Swaps in a nanobody against a BIM1-like domain protein

The target is the copper acquisition factor BIM1-like domain-containing protein from Hypocreomycetidae.

Target, numbered from the first residue shown: MRSSLVSLGLASLASAHFLVTSPASIGFDEKVEGNAPCGGFQPDLSNSSQLVDFHAGGDAIALRLTHTQATWLFRVTDDPTAQSGWEQVFPIVMQSGLGDFCEPQITIPDKFVGKKGVIGVAVNAPDGILYQCISANFVEGVNSKAPSACKNSSIKVDFSSDPQLTALLGSGGSGSSSSSNSSSPSSTKGSAPSASPTHNAAASLSGALSLWTVALLGGAFML

Starting nanobody, the first parent, also numbered straight along the chain: EVQLVESGGGLVQTGDSLRLSCAASGSISNIISMAWFRQAPGKQRELVARVFFDGTTDYADFAKVRFTISRDTAKQTVYLQMSSLRPEDTAVYYCAVQNLLNQYWGQGTQVTVSS

In silico complex, binder last:
């Protein structure tokens, strides 16, 4: 007569959010994570306690997703307000399966070495785009040892495209307000060839644009 | 588990050339880049050169003139042509392959440049 142990109220509660588990972000609040460009937090690059050293030649970003599927954007700017100047630093990828996702070697364009800036992580989940930011000193070199937080759950990650996320490049990072009349984010990806931004842009042949963006948008030559 | 195998290291004289090779023992999908790093005794590992999936390259300043990275994507093999070698190039040279979720490292090959 009594169906015992049918207590499920877990479904759609903990809605879309993500965490930056390493390095330390400038802040996280689930209620405002949807607020561009940094999820309700404002970077302060003059506050040295907020800054992490991030190796431009390669360093880890470890994350946790509370959704079963989402698409990721990794971006960087030296605008201390995080409103503009966003450049893509990793291909857009889709994660299938919730939990930990770590990219052990995110690279930052060489022009940022010796500067302070903001790394932006954005995720497009079914209920909207979520944001967090990391304030960083960009240092030369490679961190070849992943931090203990750098783990992957049983997830699948694939190359993807996401027009809503690519709209956040260039001046689009502040939201869809004043940047709505600009194809600037698209033009920085679609029109301008850019070199690999970290080192050795000496090959001046048209490899001079954000290759992650063009490769994905152009189908990456599928090679 | 896929392994990266370096070859071509050795003892050479100042001014000599060497060509390093690195091949994957199995298939690696979704490759973003292939690279060479080096580590001298008592120093941290540093990038030498990297080639991205679209063929663009990235070189450390010390390598821009003297070293050339190249690859054979069909064989999953990356090469480093080193010329005009100097004693300060003495290091263990590591192959690296980056894909969407992983960074693969080889065991390294020793390059020793005597004066």
């Amino acid at each position: 007569m009594r169906s015992s142990l049918v207590s499920l109220g877990l479904a759609s509660l903990a809605s879309a959010h993500f965490l930056v588990t390493s390095p330390a972000s400038i802040g996280f609040d689930e209620k405002v994570e949807g607020n561009a460009p940094c999820g309700g937090f404002q970077p302060d690059l003059s506050n040295s306690s907020q800054l992490v050293d991030f190796h431009a030649g390669g360093d880890a970003i470890a994350l946790r997703l509370t959704h079963t599927q989402a698409t990721w954007l990794f971006r960087v700017t030296d605008d201390p307000t995080a409103q503009s100047g966003w450049e893509q630093v990793f291909p857009i990828v889709m994660q299938s399966g919730l939990g930990d996702f770590c990219e052990p070697q995110i690279t930052i364009p060489d022009k940022f070495v010796g500067k302070k800036g903001v790394i932006g992580v954005a995720v497009n989940a079914p209920d909207g785009i979520l944001y967090q930011c990391i304030s960083a000193n960009f240092v030369e070199g490679v961190n070849s040892k992943a931090p203990s937080a750098c783990k992957n759950s049983s997830i699948k990650v694939d190359f993807s495209s996401d027009p809503q996320l690519t709209a956040l490049l260039g001046s689009g990072g502040s939201g869809s307000s004043s940047s709505s009349n600009s194809s600037s984010p698209s033009s920085t990806k679609g029109s301008a060839p850019s070199a690999s931004p970290t080192h050795n842009a000496a090959a001046s042949l048209s490899g001079a644009l954000s290759l992650w963006t063009v490769a994905l948008l152009g189908g990456a030559f599928m090679l | 588990e896929v392994q990266l195998v370096e070859s071509g290291g050795g003892l050479v004289q100042t001014g000599d050339s060497l060509r390093l090779s690195c091949a994957a023992s199995g298939s690696i999908s979704n490759i973003i880049s292939m690279a060479w790093f080096r580590q001298a005794p008592g120093k941290q590992r540093e990038l030498v050169a990297r080639v991205f999936f679209d063929g663009t390259t990235d070189y450390a300043d010390f390598a821009k003139v003297r070293f050339t990275i190249s690859r054979d994507t069909a064989k999953q093999t990356v090469y480093l042509q080193m010329s005009s070698l100097r004693p300060e190039d003495t290091a263990v040279y590591y192959c690296a392959v980056q894909n969407l979720l992983n960074q693969y490292w080889g065991q390294g090959t020793q390059v020793t440049v005597s004066s």

All structures and effects here are computed, the effects by comparing a structure prediction model's scores for each interface, and nothing has been measured.

1. Q: Asn30 sits in the binder's first binding loop (CDR1) and Tyr59 at the end of its second (CDR2). What happens when round 1 makes two swaps together, Asn30Ile and Tyr59Thr?
A: The double variant ranks worse than the parent, which stays unchanged. In the parent, Asn30 lies against the target's Phe159, while Tyr59 has no lasting contact with the target. The model cannot place the variant with confidence, so its contacts cannot be read. Nor can the loss be assigned to either swap, since they are tried only as a pair.

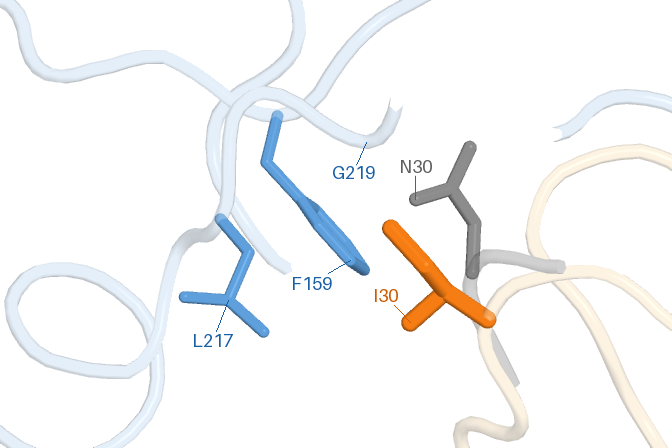
Close-up of Asn30Ile, with the old side chain in gray, the new one in orange and the target's Phe159, Leu217 and Gly219 in blue. Here and below, any dashes link polar atoms that lie close in one sampled model; the discussion ignores those that don't recur across predictions.

2. Q: Phe53 is in CDR2. How does the binder fare with Phe53Ile?
A: It ranks about level with the parent, and the swap is not kept. Phe53 rests on the target's Trp212 and Ala215; Ile53 keeps only Ala215. The touch on Trp212 is probably worth little here, since giving it up costs almost nothing in the prediction.

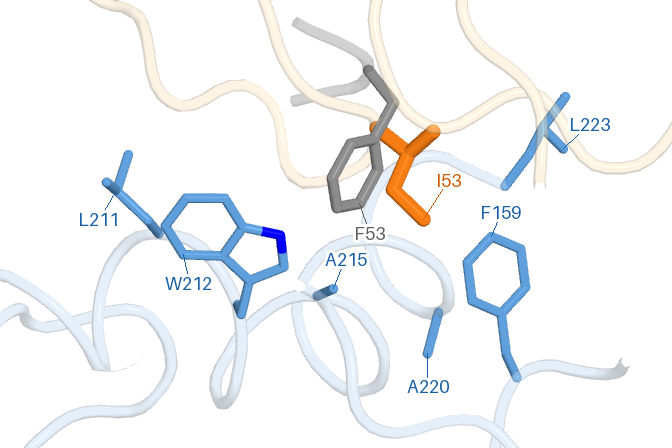
Close-up of Phe53Ile, with the target's Phe159, Leu211, Trp212, Ala215, Ala220 and Leu223.

3. Q: Arg50 stands at the start of CDR2. Does the design tolerate Arg50Leu?
A: By the model, this variant is less likely to bind, and the parent keeps its arginine. The Arg50 side chain hydrogen-bonds to the backbone of the target's Gly57. Leucine's side chain cannot form such a bond, which is a likely reason for the drop, although the variant's own pose is too uncertain to confirm it.

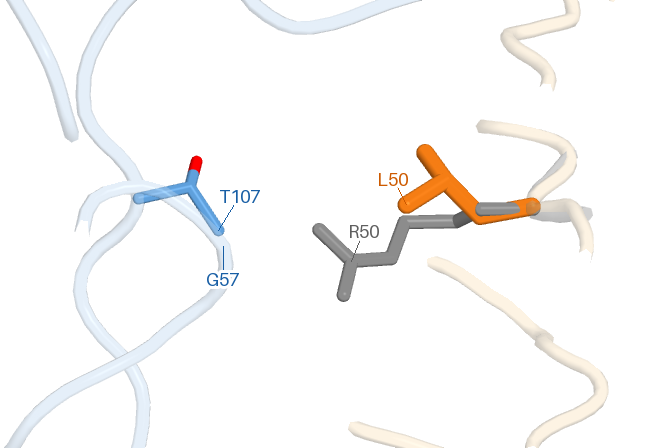
Close-up of Arg50Leu, the variant laid onto the earlier design's pose, with the target's Gly57 and Thr107.

4. Q: Thr56 is a small, partly polar residue in CDR2. What does the greasier Thr56Leu do?
A: It underperforms the parent in silico and is dropped. Thr56 sits against the target's Leu211, so a second leucine might seem a natural partner. The model finds no placement it trusts for the variant, however, and the contacts do not explain why.

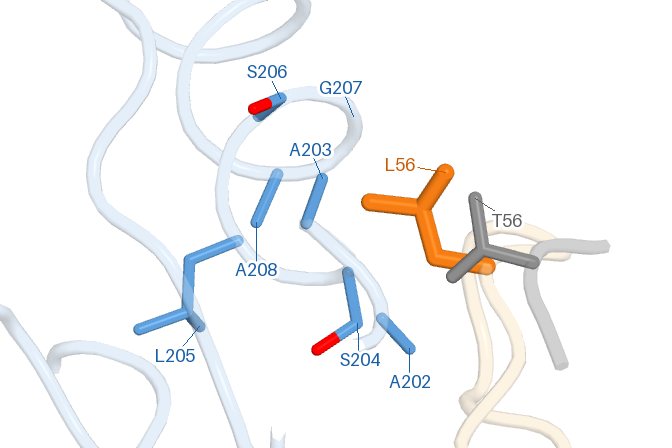
Close-up of Thr56Leu, with the target's Ala202, Ala203, Ser204, Leu205, Ser206, Gly207 and Ala208.

5. Q: Gln98 opens the stretch of the third loop (CDR3) that meets the target. What follows from Gln98His?
A: The variant ranks better and becomes the new parent, so His98 is carried forward. Gln98 hydrogen-bonds to the target's Glu103 and to the backbone of Gln105. His98 keeps the bond to Glu103 and lies against Gln105 instead of bonding to its backbone. The pose shifts, and Ile32 loses its contact with Pro91. Histidine can carry a positive charge, which may suit the acidic Glu103.

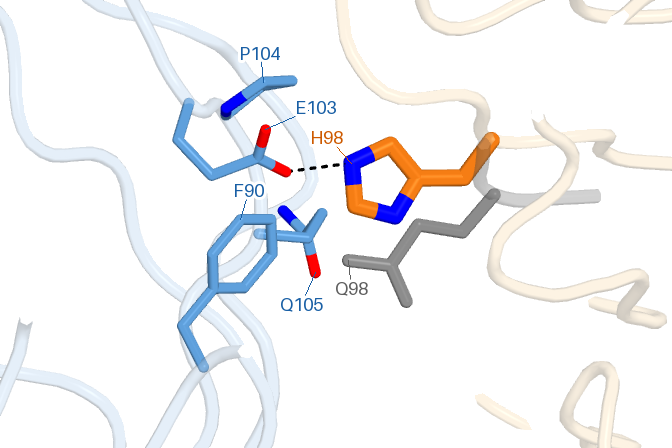
Close-up of Gln98His, with the target's Phe90, Glu103, Pro104 and Gln105.

6. Q: Leu100 lies in the middle of CDR3. Can it become an aromatic residue through Leu100Tyr?
A: The tyrosine variant ranks far lower, and Leu100 stays in the parent. This leucine is surrounded by the target's Phe90, Val93, Val157, Asp158 and Phe159. No reliable pose emerges for the variant. Tyrosine is bulkier, so it probably does not fit the space that leucine fills.

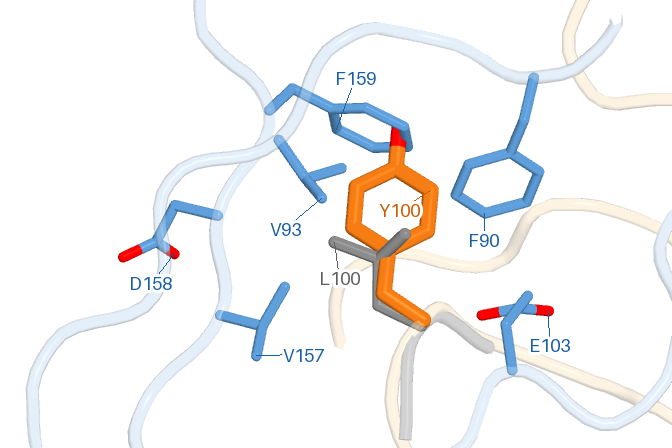
Close-up of Leu100Tyr, the variant laid onto the earlier design's pose, with the target's Phe90, Val93, Glu103, Val157, Asp158 and Phe159.

7. Q: Asp54 is a charged residue near the tip of CDR2. What changes with Asp54Met?
A: Very little: the variant and the parent rank about equally, and Asp54 remains. The aspartate only grazes the target's Leu211, and Met54 has no lasting contact at all. As the pose moves, Asn30 gains a hydrogen bond to Asp158, while Phe37 loses Val142 and Trp105 loses Ser144. These gains and losses may roughly cancel.

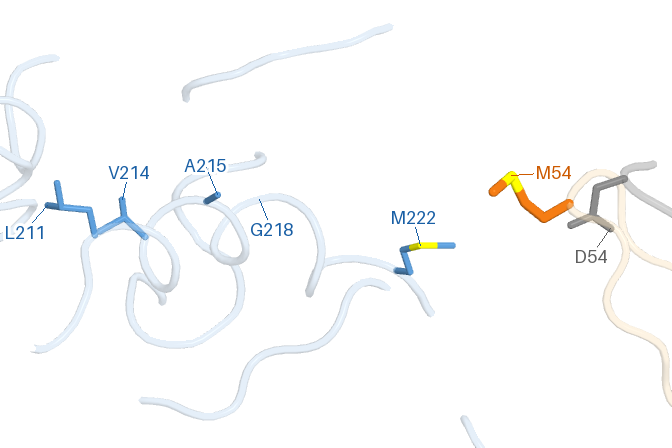
Close-up of Asp54Met, with the target's Leu211, Val214, Ala215, Gly218 and Met222.

8. Q: Leu101 and Gln103 are close neighbors in CDR3. What does the pair Leu101Gly and Gln103Leu achieve?
A: Together they rank far better, and both enter the parent. Leu101 packs against the target's Phe101 and Val157, and its backbone bonds to Asn152. Gly101 gives up the side-chain packing, but its backbone now bonds to both Glu103 and Asn152. Leu103 reaches Pro104 as well as Gln105, where Gln103 met only Gln105. The pose also shifts, and Arg50 gains a hydrogen bond to Gln105. Glycine's flexibility may help the backbone bonding, but no round separates the two swaps.

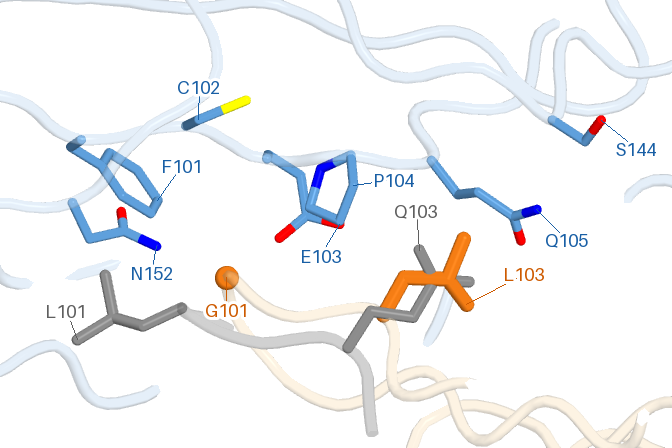
Close-up of Leu101Gly and Gln103Leu, with the target's Phe101, Cys102, Glu103, Pro104, Gln105, Ser144 and Asn152.

9. Q: Asp58 is an acidic residue late in CDR2. How does reversing its charge with Asp58Arg turn out?
A: The model rates this variant less likely to bind, so Asp58 stays. The outcome is surprising, because Asp58 has no lasting contact, whereas Arg58 forms a salt bridge with the target's Asp110 and hydrogen bonds to the backbone of Ala56 and Ile108. The pose shifts and Leu103 loses Pro104, which may be part of the cost. The contacts alone do not settle it.

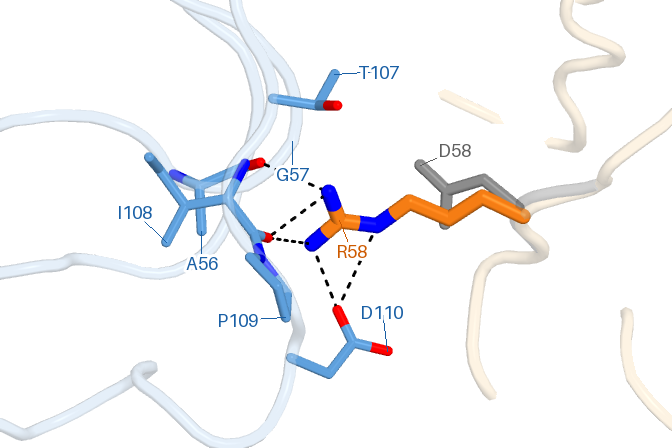
Close-up of Asp58Arg, the old binder laid onto the new pose, with the target's Ala56, Gly57, Thr107, Ile108, Pro109 and Asp110.

10. Q: Asn99 sits between His98 and Leu100 in CDR3. Does a positive charge help here, through Asn99Lys?
A: No, the lysine variant ranks lower than the parent and is set aside. Both Asn99 and Lys99 make only marginal contact with the target's Glu103, so the opposite charge brings no clear new interaction. The pose shifts, but the contacts do not show why the design suffers.

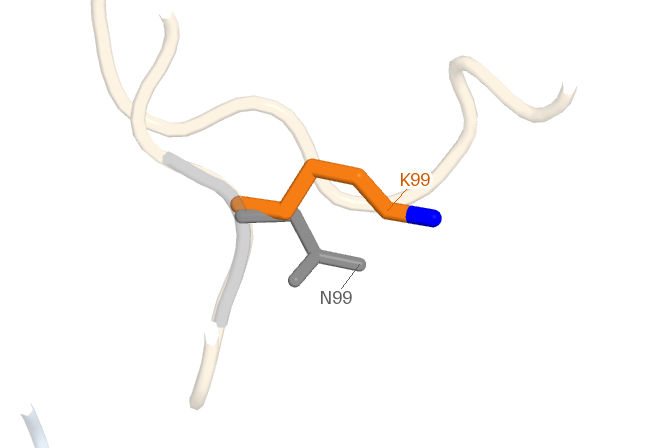
Close-up of Asn99Lys, where no target residue is close enough to be drawn.

11. Q: Back at Leu100, what if the new aromatic ring has no hydroxyl group, as in Leu100Phe?
A: This variant, too, ranks far worse, and the leucine is kept. Leu100 still touches Phe90, Val93, Val157, Asp158 and Phe159 on the target, while the phenylalanine version has no dependable pose. Since Phe100 lacks tyrosine's hydroxyl, the ring's size and shape are the likelier problem.

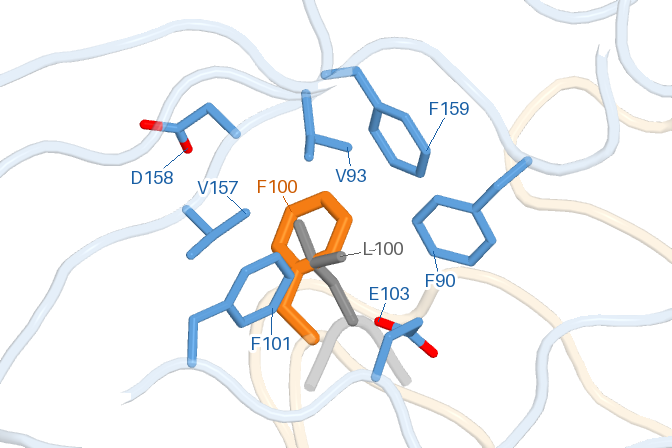
Close-up of Leu100Phe, with the target's Phe90, Val93, Phe101, Glu103, Val157, Asp158 and Phe159.

12. Q: One swap in CDR1 and one in CDR2 come together: Asn30His and Arg50Tyr. How does the pair rank?
A: Far lower than the parent, which keeps Asn30 and Arg50. The contacts suggest otherwise. His30 still touches the target's Phe159 and adds packing and a hydrogen bond with Asp158. Tyr50 retains Arg50's hydrogen bonds to Gln105 and the backbone of Gly57. Ile32 and Phe52 even gain contact with Trp212. The large drop is therefore unexplained, and it cannot be pinned on either swap.

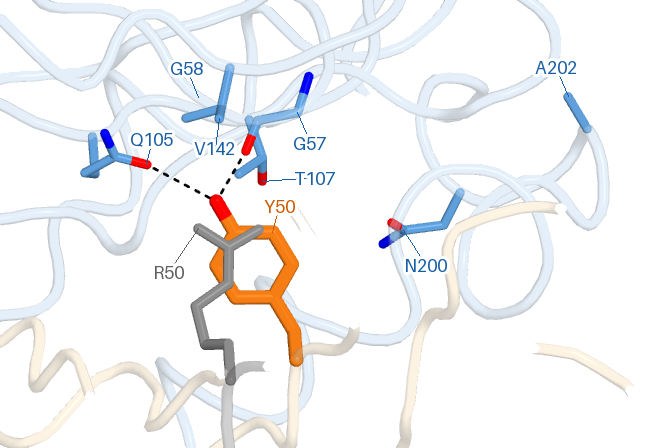
Close-up of Arg50Tyr, with the target's Gly57, Gly58, Gln105, Thr107, Val142, Asn200 and Ala202.

13. Q: Ile32 is a greasy residue in CDR1. What does trimming it slightly with Ile32Val do?
A: The trimmed variant outperforms the parent in silico, and Val32 is carried forward. Ile32 touches the target's Phe90, Phe159 and Pro197; Val32 keeps the two phenylalanines and drops the proline. Around it, the pose shifts. Asn30 gains hydrogen bonds to Asp158 and to the backbone of Val157, and His98 gains contact with Phe90. The smaller side chain may let these neighbors settle better.

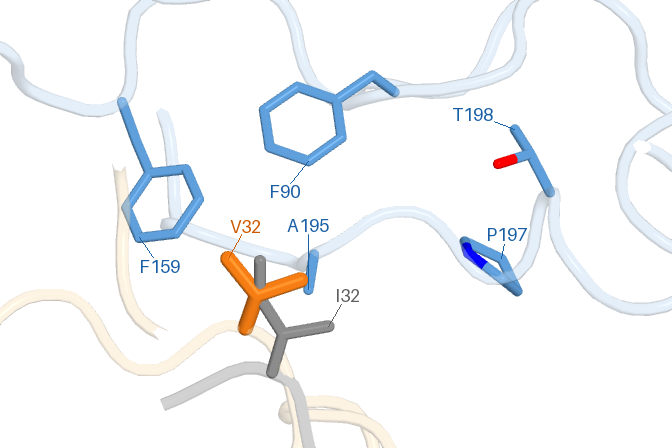
Close-up of Ile32Val, with the target's Phe90, Phe159, Ala195, Pro197 and Thr198.

14. Q: Would the largest aromatic residue work in the middle of CDR3, through Leu100Trp?
A: It ranks far below the parent, so Leu100 remains. Trp100 touches Phe101 and Val157 on the target, and its backbone bonds to Asn152, but it loses Phe90, Val93, Asp158 and Phe159. His98 gains Pro104, while Asn30 loses its bond to Asp158 and Val32 its contact with Phe159. Tryptophan is probably too large for leucine's place.

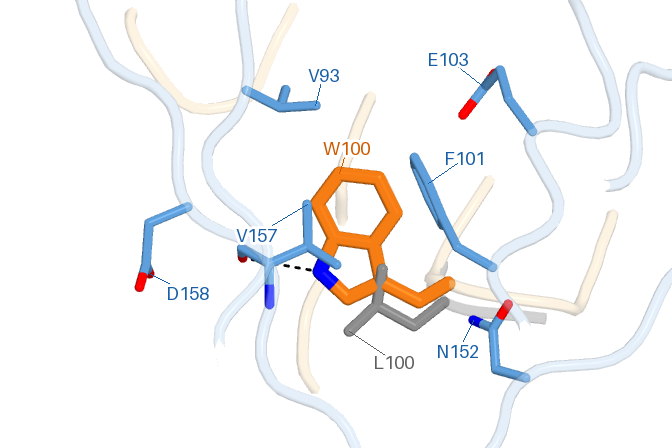
Close-up of Leu100Trp, the old binder laid onto the new pose, with the target's Val93, Phe101, Glu103, Asn152, Val157 and Asp158.

15. Q: Gly101 has no side chain. What happens when it gains a charged one through Gly101Asp?
A: The variant is far less likely to bind, by the model, and the glycine stays. Gly101's backbone bonds to the target's Glu103 and Asn152. Asp101 keeps only the Asn152 bond, though its side chain touches Phe101. Asn30 also loses its bond to the backbone of Val157. Placing a negative charge near the acidic Glu103 is a plausible cause.

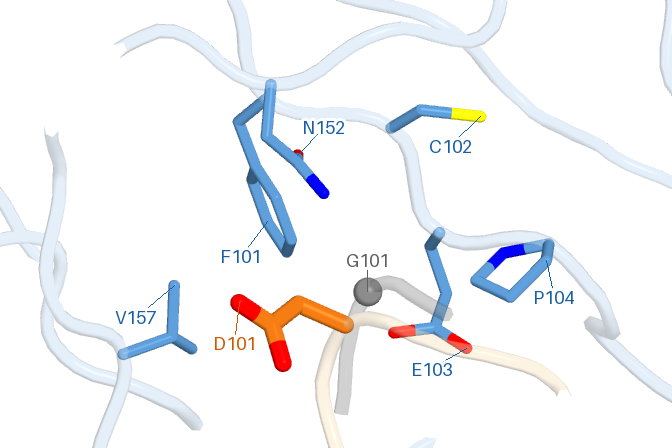
Close-up of Gly101Asp, with the target's Phe101, Cys102, Glu103, Pro104, Asn152 and Val157.

16. Q: Phe53 in CDR2 is tested again, now with Phe53Leu. Does it matter?
A: Hardly: the ranking is about the same, and the parent keeps Phe53. In this parent, neither Phe53 nor Leu53 holds a lasting contact with the target, which fits the flat result, even though the pose shifts.

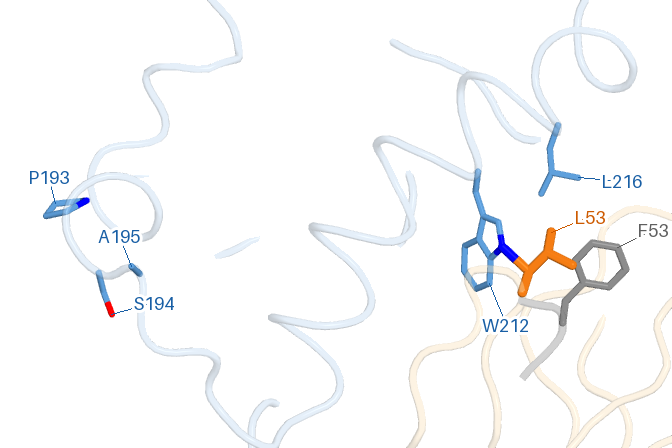
Close-up of Phe53Leu, with the target's Pro193, Ser194, Ala195, Trp212 and Leu216.

17. Q: What does Asp54Asn do, exchanging the acid in CDR2 for its neutral amide counterpart?
A: It ranks higher than the parent, and Asn54 is carried forward. Asp54 has no lasting contact, whereas the Asn54 side chain hydrogen-bonds to the backbone of the target's Leu211. Phe53 also gains contact with Pro91. The new hydrogen bond is the likeliest reason, since Met54 also removes the charge but gains no contact of its own and no rank.

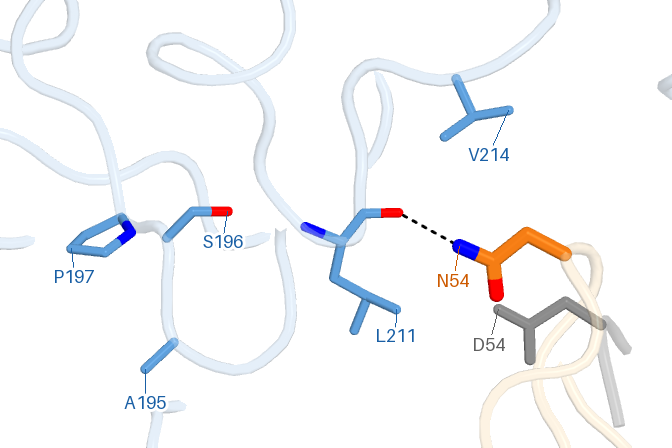
Close-up of Asp54Asn, with the target's Ala195, Ser196, Pro197, Leu211 and Val214.

The best design overall is the parent as it stands after Asp54Asn. It carries five swaps, Ile32Val, Asp54Asn, Gln98His, Leu101Gly and Gln103Leu, and ranks far better than the starting nanobody in the predictions.

Final nanobody: EVQLVESGGGLVQTGDSLRLSCAASGSISNIVSMAWFRQAPGKQRELVARVFFNGTTDYADFAKVRFTISRDTAKQTVYLQMSSLRPEDTAVYYCAVHNLGNLYWGQGTQVTVSS

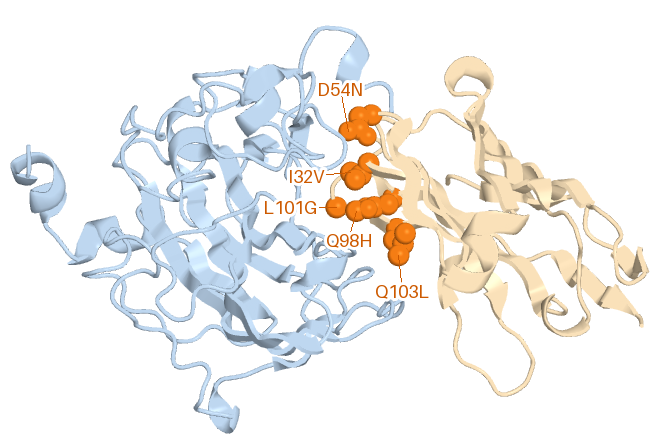
The whole final complex, with the target in pale blue, the binder in pale orange and the side chains that differ from the start as orange spheres.

Q: What does this target want from a binder?
A: The predictions favor a CDR3 built around Leu100, a mid-sized greasy side chain among the target's Phe90, Val93, Val157, Asp158 and Phe159. Tyrosine, phenylalanine and tryptophan all do far worse there, so large rings are best avoided. Beside it, position 98 favors histidine, facing Glu103 and Gln105. Position 101 favors glycine, whose backbone bonds to Glu103 and Asn152, and an acid there is strongly disfavored. Leucine at 103 suits Pro104 and Gln105, though its benefit is known only together with Gly101.

In CDR1, compact Val32 is preferred to isoleucine against Phe90 and Phe159. Asn30 bonds to Asp158 and the backbone of Val157, and both swaps tried there do worse, but each comes with a second swap.

In CDR2, Arg50 is worth keeping for its hydrogen bonds to Gly57 and Gln105: leucine does worse alone, and tyrosine does far worse alongside His30. Position 54 gains from an asparagine that can bond to Leu211's backbone, and Thr56 is preferred to leucine. Position 53 is tolerant. Added positive charge at 58 or 99 is disfavored, even where a salt bridge to Asp110 appears, a reminder that a new contact does not guarantee a better predicted binder.